The target is Protease I.

Target sequence: MTVRVAVLAADGTEEIELTSPVAVLRVAGAEVTIISLQKGEFQAVKGDIYPSNRITAERAVADSSPADYDALLLPGGVFSPDKLRMDPVAVDFIRDLATAGKPVATICHGSQSLIEAGVLQGRRGTSWPAIRTDLANAGATWVDEAVVIDGNLLFSRSPDDLDAFNPAIVKHFGLAG

Starting minibinder sequence: SSFPQLAETVQERLEETENPEVMELVEAFRKFFRKFLAKYIDVDDPKEFLSLFKESFEEFLEEQGIEDEEEFLEKLKQ

Folding the sequences together gives this model.
């Protein structure tokens, strides 16, 4: 059984927070689909503000069904989650996967989309530190750890956590073994 | 190199290669990688985890008849 992973990101995603876990997931045997607001290229960044490589989205979220995926990855970057949370179709896609109990992993600012999806009440999580108060206002308990797992939700803080994040998502998505 | 960097290189060859010998090496690495994760996924310390990966990867290279990481990466480029 091949695990089908959706990766949802938009312009302004922090490149390494997408490319590093995608590479690890694909090598571990996952079928990874990169999804954005539109099919085609979008702009990644380095250090939140410096344009880096362009990434190709294989599908638009409007053409994507939550039923086709077993797990969700939400990379960070400042601008990407900011754009995603304004798109009702993207928010519904995220909410549907999370409320179905499917594994969701997010890093850095990526949890802003989970705030908008309304799935954080009573959860333990983490994020880029600057949005700690935002998670708390959404009903979460913010924890300063490299990886925080609460049920189907997995969180990390920044690229410095990738060495812990990457093996954790392989396990969380059911790819270890 | 760290295992994320190795994974990125292997992924590139998964997507690009038509060379059967490279495809076989990629599949051997993927099998090694999944077994490594199954054995060590519960190691909480990232530095210990990476150290275990390096040791296990050296064993994998020996099993493949490959001398070191540099030769592994070179074979992937063929």
């Amino acid at each position: 059984m091949t695990v089908r992973v959706a990766v949802l990101a938009a312009d302004g995603t922090e490149e390494i927070e997408l490319t590093s876990p995608v590479a690890v997931l694909r090598v571990a045997g996952a079928e990874v689909t990169i999804i954005s607001l539109q099919k085609g290229e979008f702009q990644a960044v380095k250090g939140d503000i410096y344009p880096s490589n362009r990434i190709t989205a294989e599908r638009a979220v409007a053409d994507s069904s939550p039923a086709d995926y077993d797990a969700l990855l939400l990379p960070g970057g400042v601008f990407s989650p900011d754009k995603l949370r304004m798109d009702p179709v993207a928010v519904d896609f995220i909410r549907d996967l999370a409320t179905a109990g499917k594994p969701v992993a997010t890093i850095c600012h990526g949890s802003q989309s989970l705030i908008e999806a309304g799935v954080l009440q009573g959860r333990r999580g983490t994020s880029w530190p600057a949005i700690r108060t935002d998670l708390a206002n959404a009903g979460a308990t913010w924890v300063d750890e490299a990886v925080v797992i609460d049920g189907n939700l997995l969180f990390s803080r920044s690229p410095d956590d990738l060495d812990a994040f990457n093996p954790a998502i392989v396990k969380h998505f059911g790819l270890a073994g | 190199s760290s295992f994320p960097q190795l994974a990125e290189t292997v992924q590139e060859r998964l997507e690009e290669t038509e060379n059967p010998e490279v495809m076989e090496l990629v599949e051997a690495f993927r099998k090694f990688f999944r077994k490594f994760l199954a054995k060590y996924i519960d190691v909480d310390d990232p530095k210990e985890f990476l150290s275990l990966f390096k040791e296990s990867f050296e064993e994998f290279l020996e099993e493949q008849g490959i001398e070191d990481e540099e030769e592994f990466l070179e074979k992937l480029k063929q």

All structures here were computed, not measured, and each change in binding reflects how a prediction rated that mutant's interface.

The first mutant carried R34K, in the binder's second helix, and its predicted effect was neutral. Arg34 had rested against the target's Ala28, whereas the lysine only grazed Val27, Ala28 and Gly29. The swap kept a long, positively charged side chain, and the looser contact apparently cost little. The starting design remained the parent sequence.

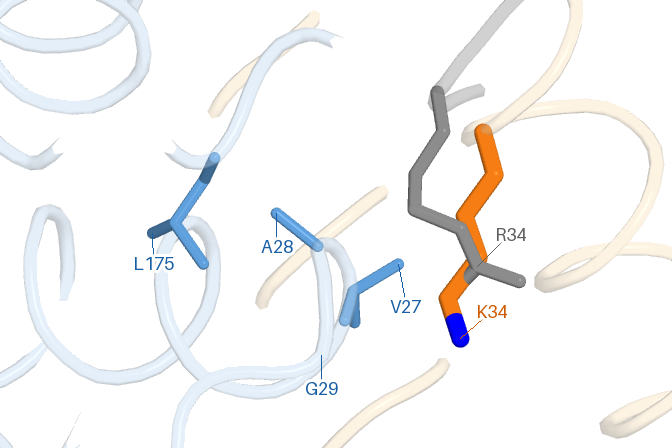
R34K beside the target's Val27, Ala28, Gly29 and Leu175, with the old side chain in gray, the new one in orange and target residues in blue. Throughout, dashed lines are the polar contacts of just the one model drawn; the text counts only contacts that most of the models share.

F33M, one position earlier, gave a poorer predicted binder. Phe33 had covered the target's Val24, Val27 and Ala28, a patch of small nonpolar side chains on one helix. Methionine is also hydrophobic, but it is flexible and lacks a broad, flat face. The mutant could not be placed reliably on the target, so the idea that this patch needs the ring was only an inference. Phe33 stayed.

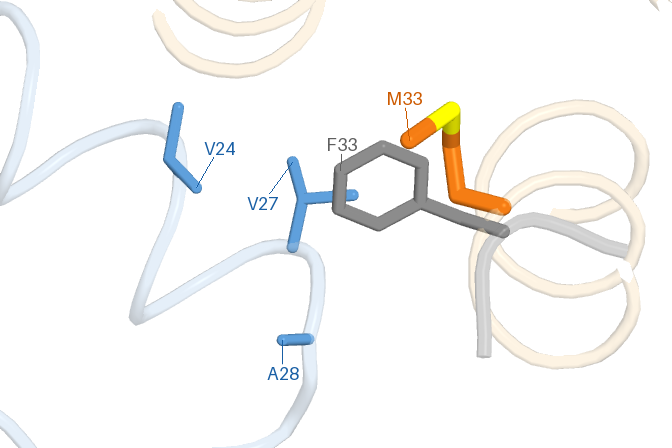
F33M with the target's Val24, Val27 and Ala28.

With F29H, also in the second helix, the modelled interaction got weaker. Phe29 had packed against the target's Val27. Histidine keeps a ring, but a smaller and more polar one, which is probably a worse match for valine's methyl groups. Its binding mode was too uncertain to interpret, and the change was dropped.

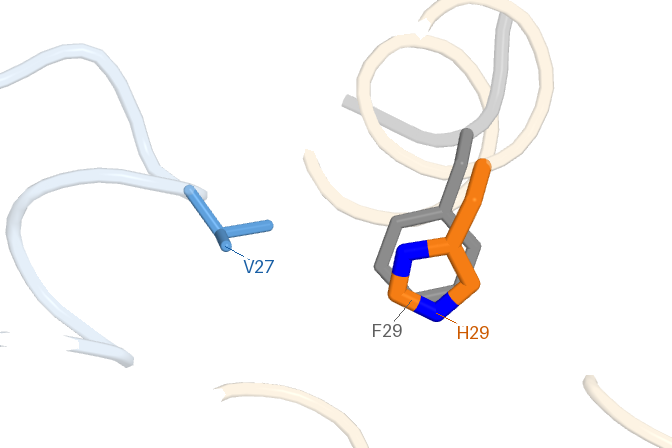
F29H next to the target's Val27.

Q11K, in the binder's first helix, was predicted to be damaging. Gln11 had lain against the target's Ala23 and Arg26. Lysine replaced a neutral amide, which can accept a hydrogen bond from arginine, with a positive charge that cannot. That may explain the loss, although the prediction gave no dependable arrangement to check it against. Glutamine was retained.

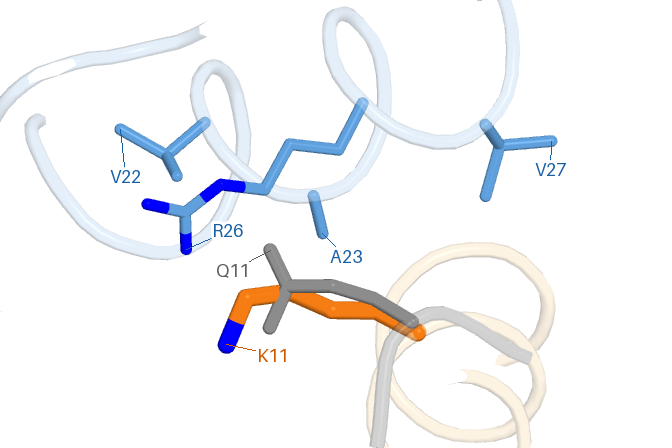
Q11K among the target's Val22, Ala23, Arg26 and Val27.

A7I, a turn earlier in the same helix, ranked far higher than the parent sequence. Ala7 had touched the target's Ala23 and Val24, and isoleucine kept those contacts while also reaching Val27. The larger side chain probably filled space that alanine's methyl group had left open, burying more of the nonpolar patch. This mutant became the parent sequence.

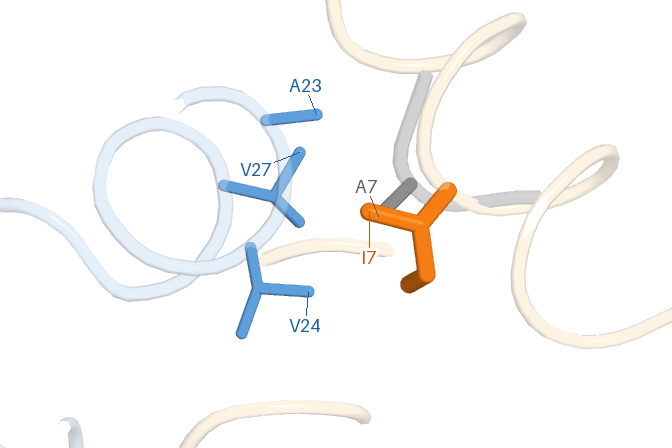
A7I against the target's Ala23, Val24 and Val27.

The predicted effect of P46M, in the binder's third helix, was negative. Pro46 had sat against the target's Ala164, and methionine extended to Asp163 as well. Elsewhere, the binder's Arg34 came into contact with Ala28, but its Leu50 lost touch with Asp163. The bigger residue may have disturbed the seating of this helix, gaining a contact at its neighbour's expense. The parent sequence kept its proline.

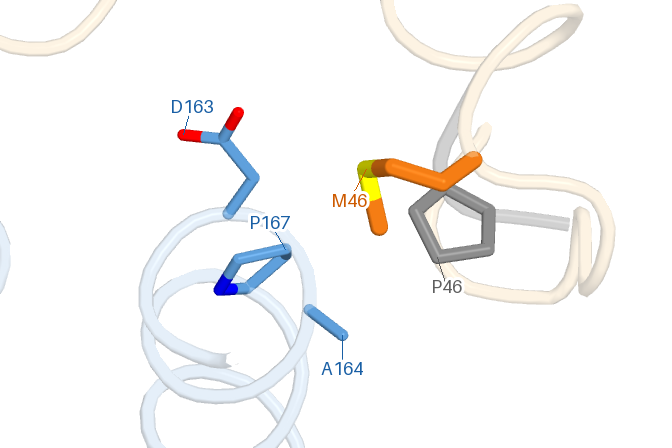
P46M with the target's Asp163, Ala164 and Pro167.

I41K, in the loop between the binder's second and third helices, was predicted to be advantageous. Ile41 had packed against the target's Pro167, Lys171 and Ala176. Lys41 gave up that packing and instead hydrogen-bonded to Lys171 through its own backbone. The salt bridge to Lys171 passed from the binder's Asp42 to its Asp44, and Phe33 regained contact with the target's Val24. Since the new hydrogen bond did not involve the lysine side chain, the benefit may have come from a resettling of the loop. I41K joined A7I in the parent sequence.

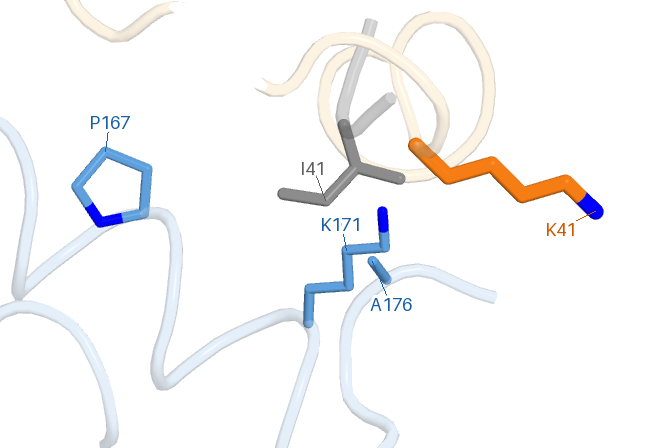
I41K near the target's Pro167, Lys171 and Ala176.

F49Y, in the third helix, ranked lower. Both phenylalanine and tyrosine packed against the target's Pro167, so the contacts did not explain the difference. One possibility is that the added hydroxyl was awkward to accommodate without a hydrogen-bonding partner. The change was not adopted.

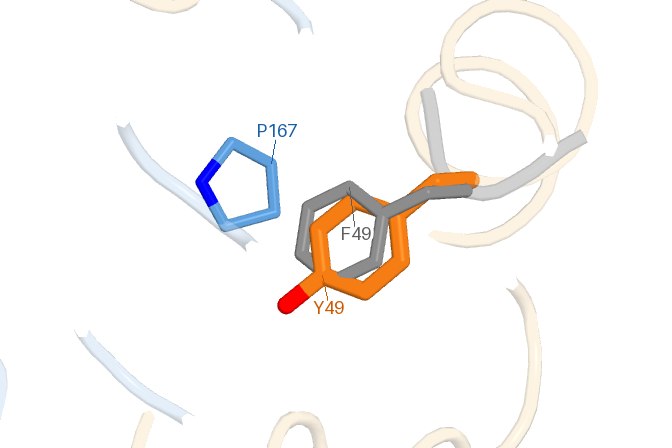
F49Y beside the target's Pro167.

R34K was then tried on the current parent sequence and was predicted to be tolerated, with essentially no gain or loss. Where arginine had packed against the target's Ala28, lysine merely brushed Ala28 and Gly29. The same result in two backgrounds suggested that this position was not sensitive to which basic residue it held. Arg34 stayed.

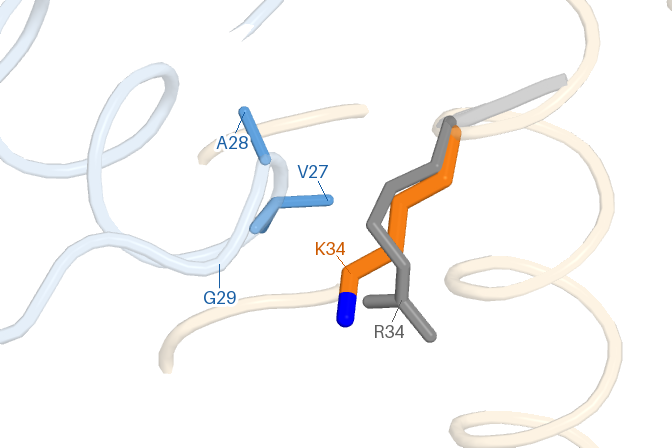
R34K with the target's Val27, Ala28 and Gly29.

R30Y, in the second helix, produced a much poorer predicted binder. Arg30 had hydrogen-bonded to the backbone of the target's Arg26 and Val27, near the end of their helix. Carbonyl groups at a helix's C-terminal end often lack partners, and arginine's long, positive side chain offers several donors for them. Tyrosine is unlikely to reproduce that arrangement. No trustworthy complex emerged for this mutant, and it was discarded.

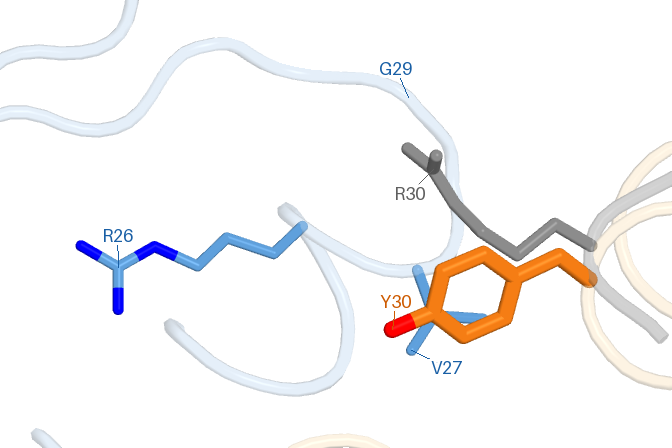
R30Y near the target's Arg26, Val27 and Gly29.

The modelled interaction became much weaker with P46I. Isoleucine touched the target's Asp163 and Pro167 in addition to Ala164, proline's partner, yet the binder's Leu50 again lost its contact with Asp163. Both replacements at position 46 therefore touched more of the target and still ranked lower. Proline's compact shape, or its restraint on the backbone, probably helped position the third helix, and it was kept.

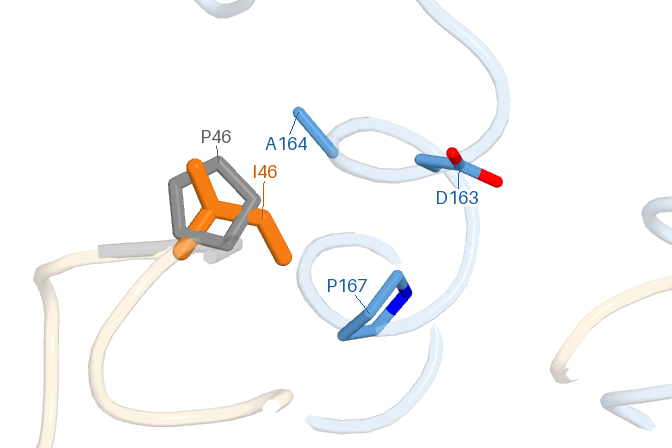
P46I with the target's Asp163, Ala164 and Pro167.

F49W had a positive predicted effect. Tryptophan packed against the target's Pro167 just as phenylalanine had, while the binder's Phe33 lost its contact with Val24. The contacts alone did not account for the gain. Proline rings stack well against aromatic faces, however, and tryptophan offers a broader face without the projecting hydroxyl of tyrosine, which could explain why the two substitutions diverged. Trp49 was carried into the parent sequence.

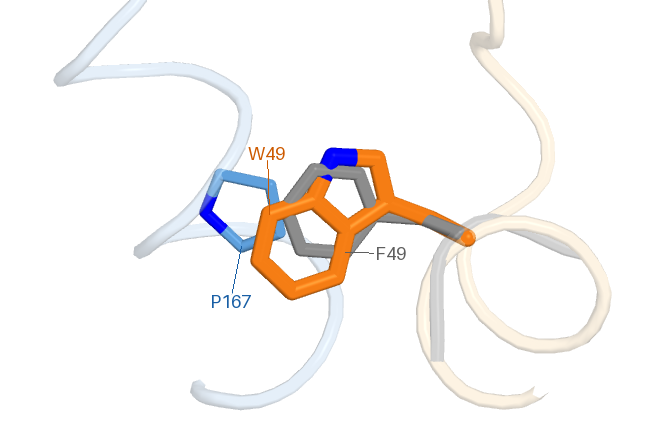
F49W against the target's Pro167.

F33L ranked far lower. Leucine still met the target's Val27 and Ala28, as phenylalanine had, and a backbone hydrogen bond formed between the binder's Ala38 and the target's Ala176. However, the binder's Gln11 lost the hydrogen bond it made to Arg26 in the parent sequence. Taken with the methionine result, this suggested that hydrophobicity alone was not enough here, and that the ring's shape helped hold neighbouring contacts in place. Phe33 was left unchanged.

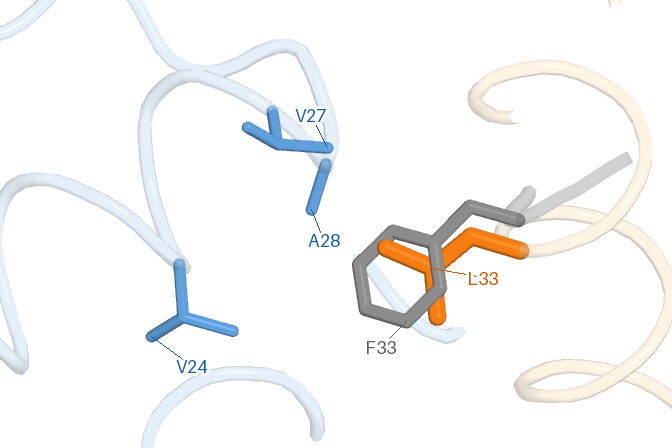
F33L with the target's Val24, Val27 and Ala28.

F29L was predicted to be severely damaging. The shorter leucine scarcely reached the target's Val27, against which phenylalanine had packed, and the binder's Arg30 lost its hydrogen bond to the Val27 backbone. The backbone bond between the binder's Ala38 and the target's Ala176 appeared here too, but evidently did not compensate. As histidine had also ranked lower, the position seemed to need both the reach and the nonpolar character of phenylalanine, which was retained.

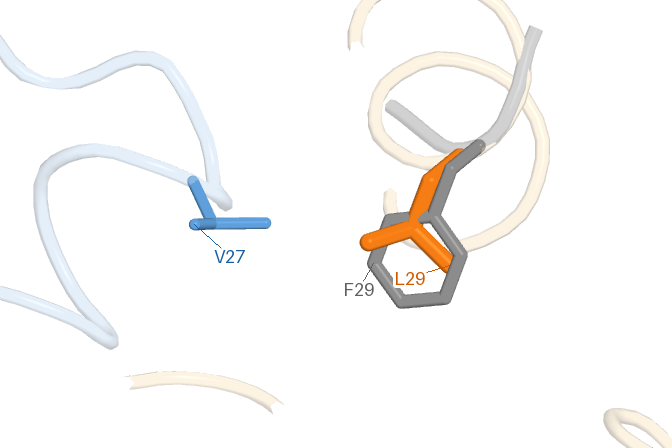
F29L next to the target's Val27.

For R30D, the predicted effect was strongly negative. Aspartate is short and negatively charged, so it cannot donate the hydrogen bonds that arginine made to the backbone of the target's Arg26 and Val27, and it would tend to repel their carbonyl oxygens. As with tyrosine, the binder's placement was left uncertain. Both results pointed to Arg30 as an anchor, and it stayed.

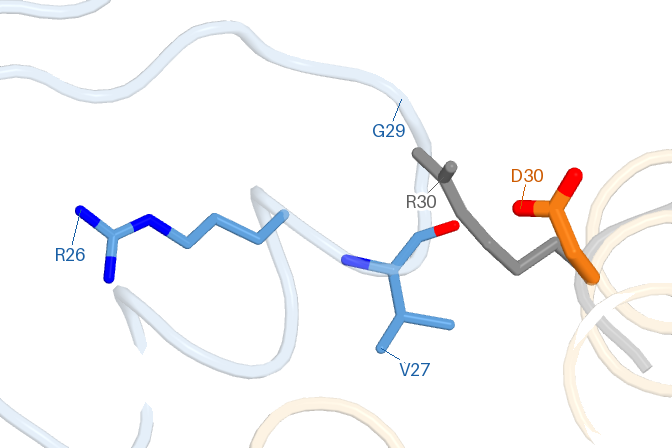
R30D near the target's Arg26, Val27 and Gly29.

Q11M made the modelled interaction far weaker. Methionine preserved the packing against the target's Ala23 and Arg26 but lost glutamine's hydrogen bond to Arg26. Lysine and methionine are both long enough to fill this position, and both lack the amide, so that group was the likely reason glutamine ranked higher. The parent sequence was unchanged.

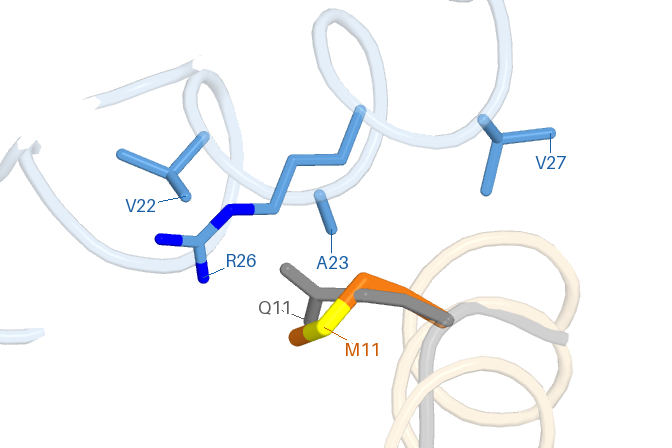
Q11M among the target's Val22, Ala23, Arg26 and Val27.

L50H, in the third helix, gave a better predicted binder. Leu50 had simply packed against the target's Asp163. Histidine maintained that contact and added a hydrogen bond to the Asp163 backbone. A polar ring plausibly suited this acidic spot better than a purely hydrophobic side chain did, and the change was accepted.

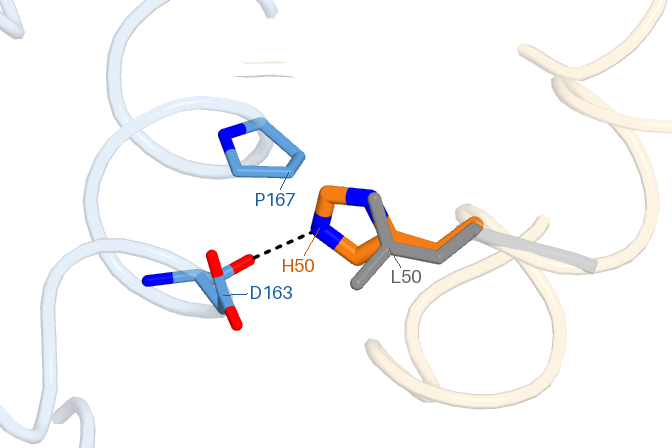
L50H with the target's Asp163 and Pro167.

The best design overall combined A7I, I41K, F49W and L50H. It ranked far higher than the starting design, and its interface was predicted with confidence.

Final sequence: SSFPQLIETVQERLEETENPEVMELVEAFRKFFRKFLAKYKDVDDPKEWHSLFKESFEEFLEEQGIEDEEEFLEKLKQ

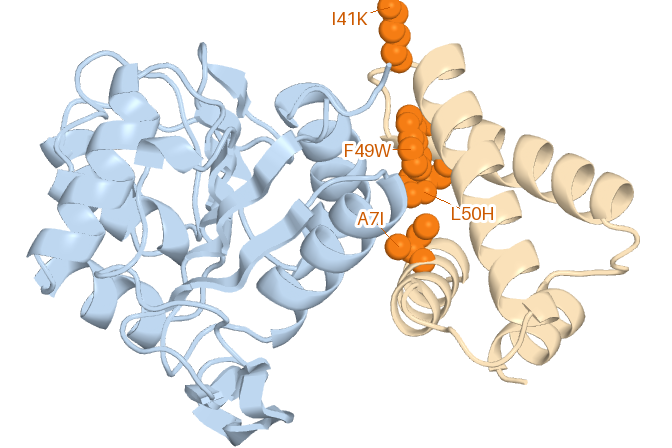
The final complex, with the target in pale blue, the binder in pale orange and the side chains that differ from the start as orange spheres.

The predictions favored a binder that covered two neighbouring regions of Protease I. On the target's nonpolar patch of Ala23, Val24, Val27 and Ala28, they preferred isoleucine to alanine at binder position 7 and phenylalanine at 29 and 33, with Val10 also touching Val27. Around the target's Arg26, they favored specific hydrogen bonds: the amide of the binder's Gln11 to Arg26, and the binder's Arg30 to the backbone of Arg26 and Val27. Binder position 34 accepted either arginine or lysine.

Along the target's stretch from Asp163 to Ala176, the predictions favored a compact proline at binder position 46 against Ala164, a broad tryptophan ring at 49 against Pro167, and a hydrogen-bonding histidine at 50 against Asp163. The binder's Leu37 covered Val170 and Ala176, while its loop engaged Lys171 through the backbone of Lys41 and a salt bridge from Asp44.

The changes to avoid, by these predictions, were smaller or non-aromatic replacements for Phe29 and Phe33, loss of the hydrogen-bonding groups of Gln11 and Arg30, bulkier residues at 46, and tyrosine at 49. Added contacts did not guarantee a higher rank, particularly when a neighbouring interaction was lost in exchange.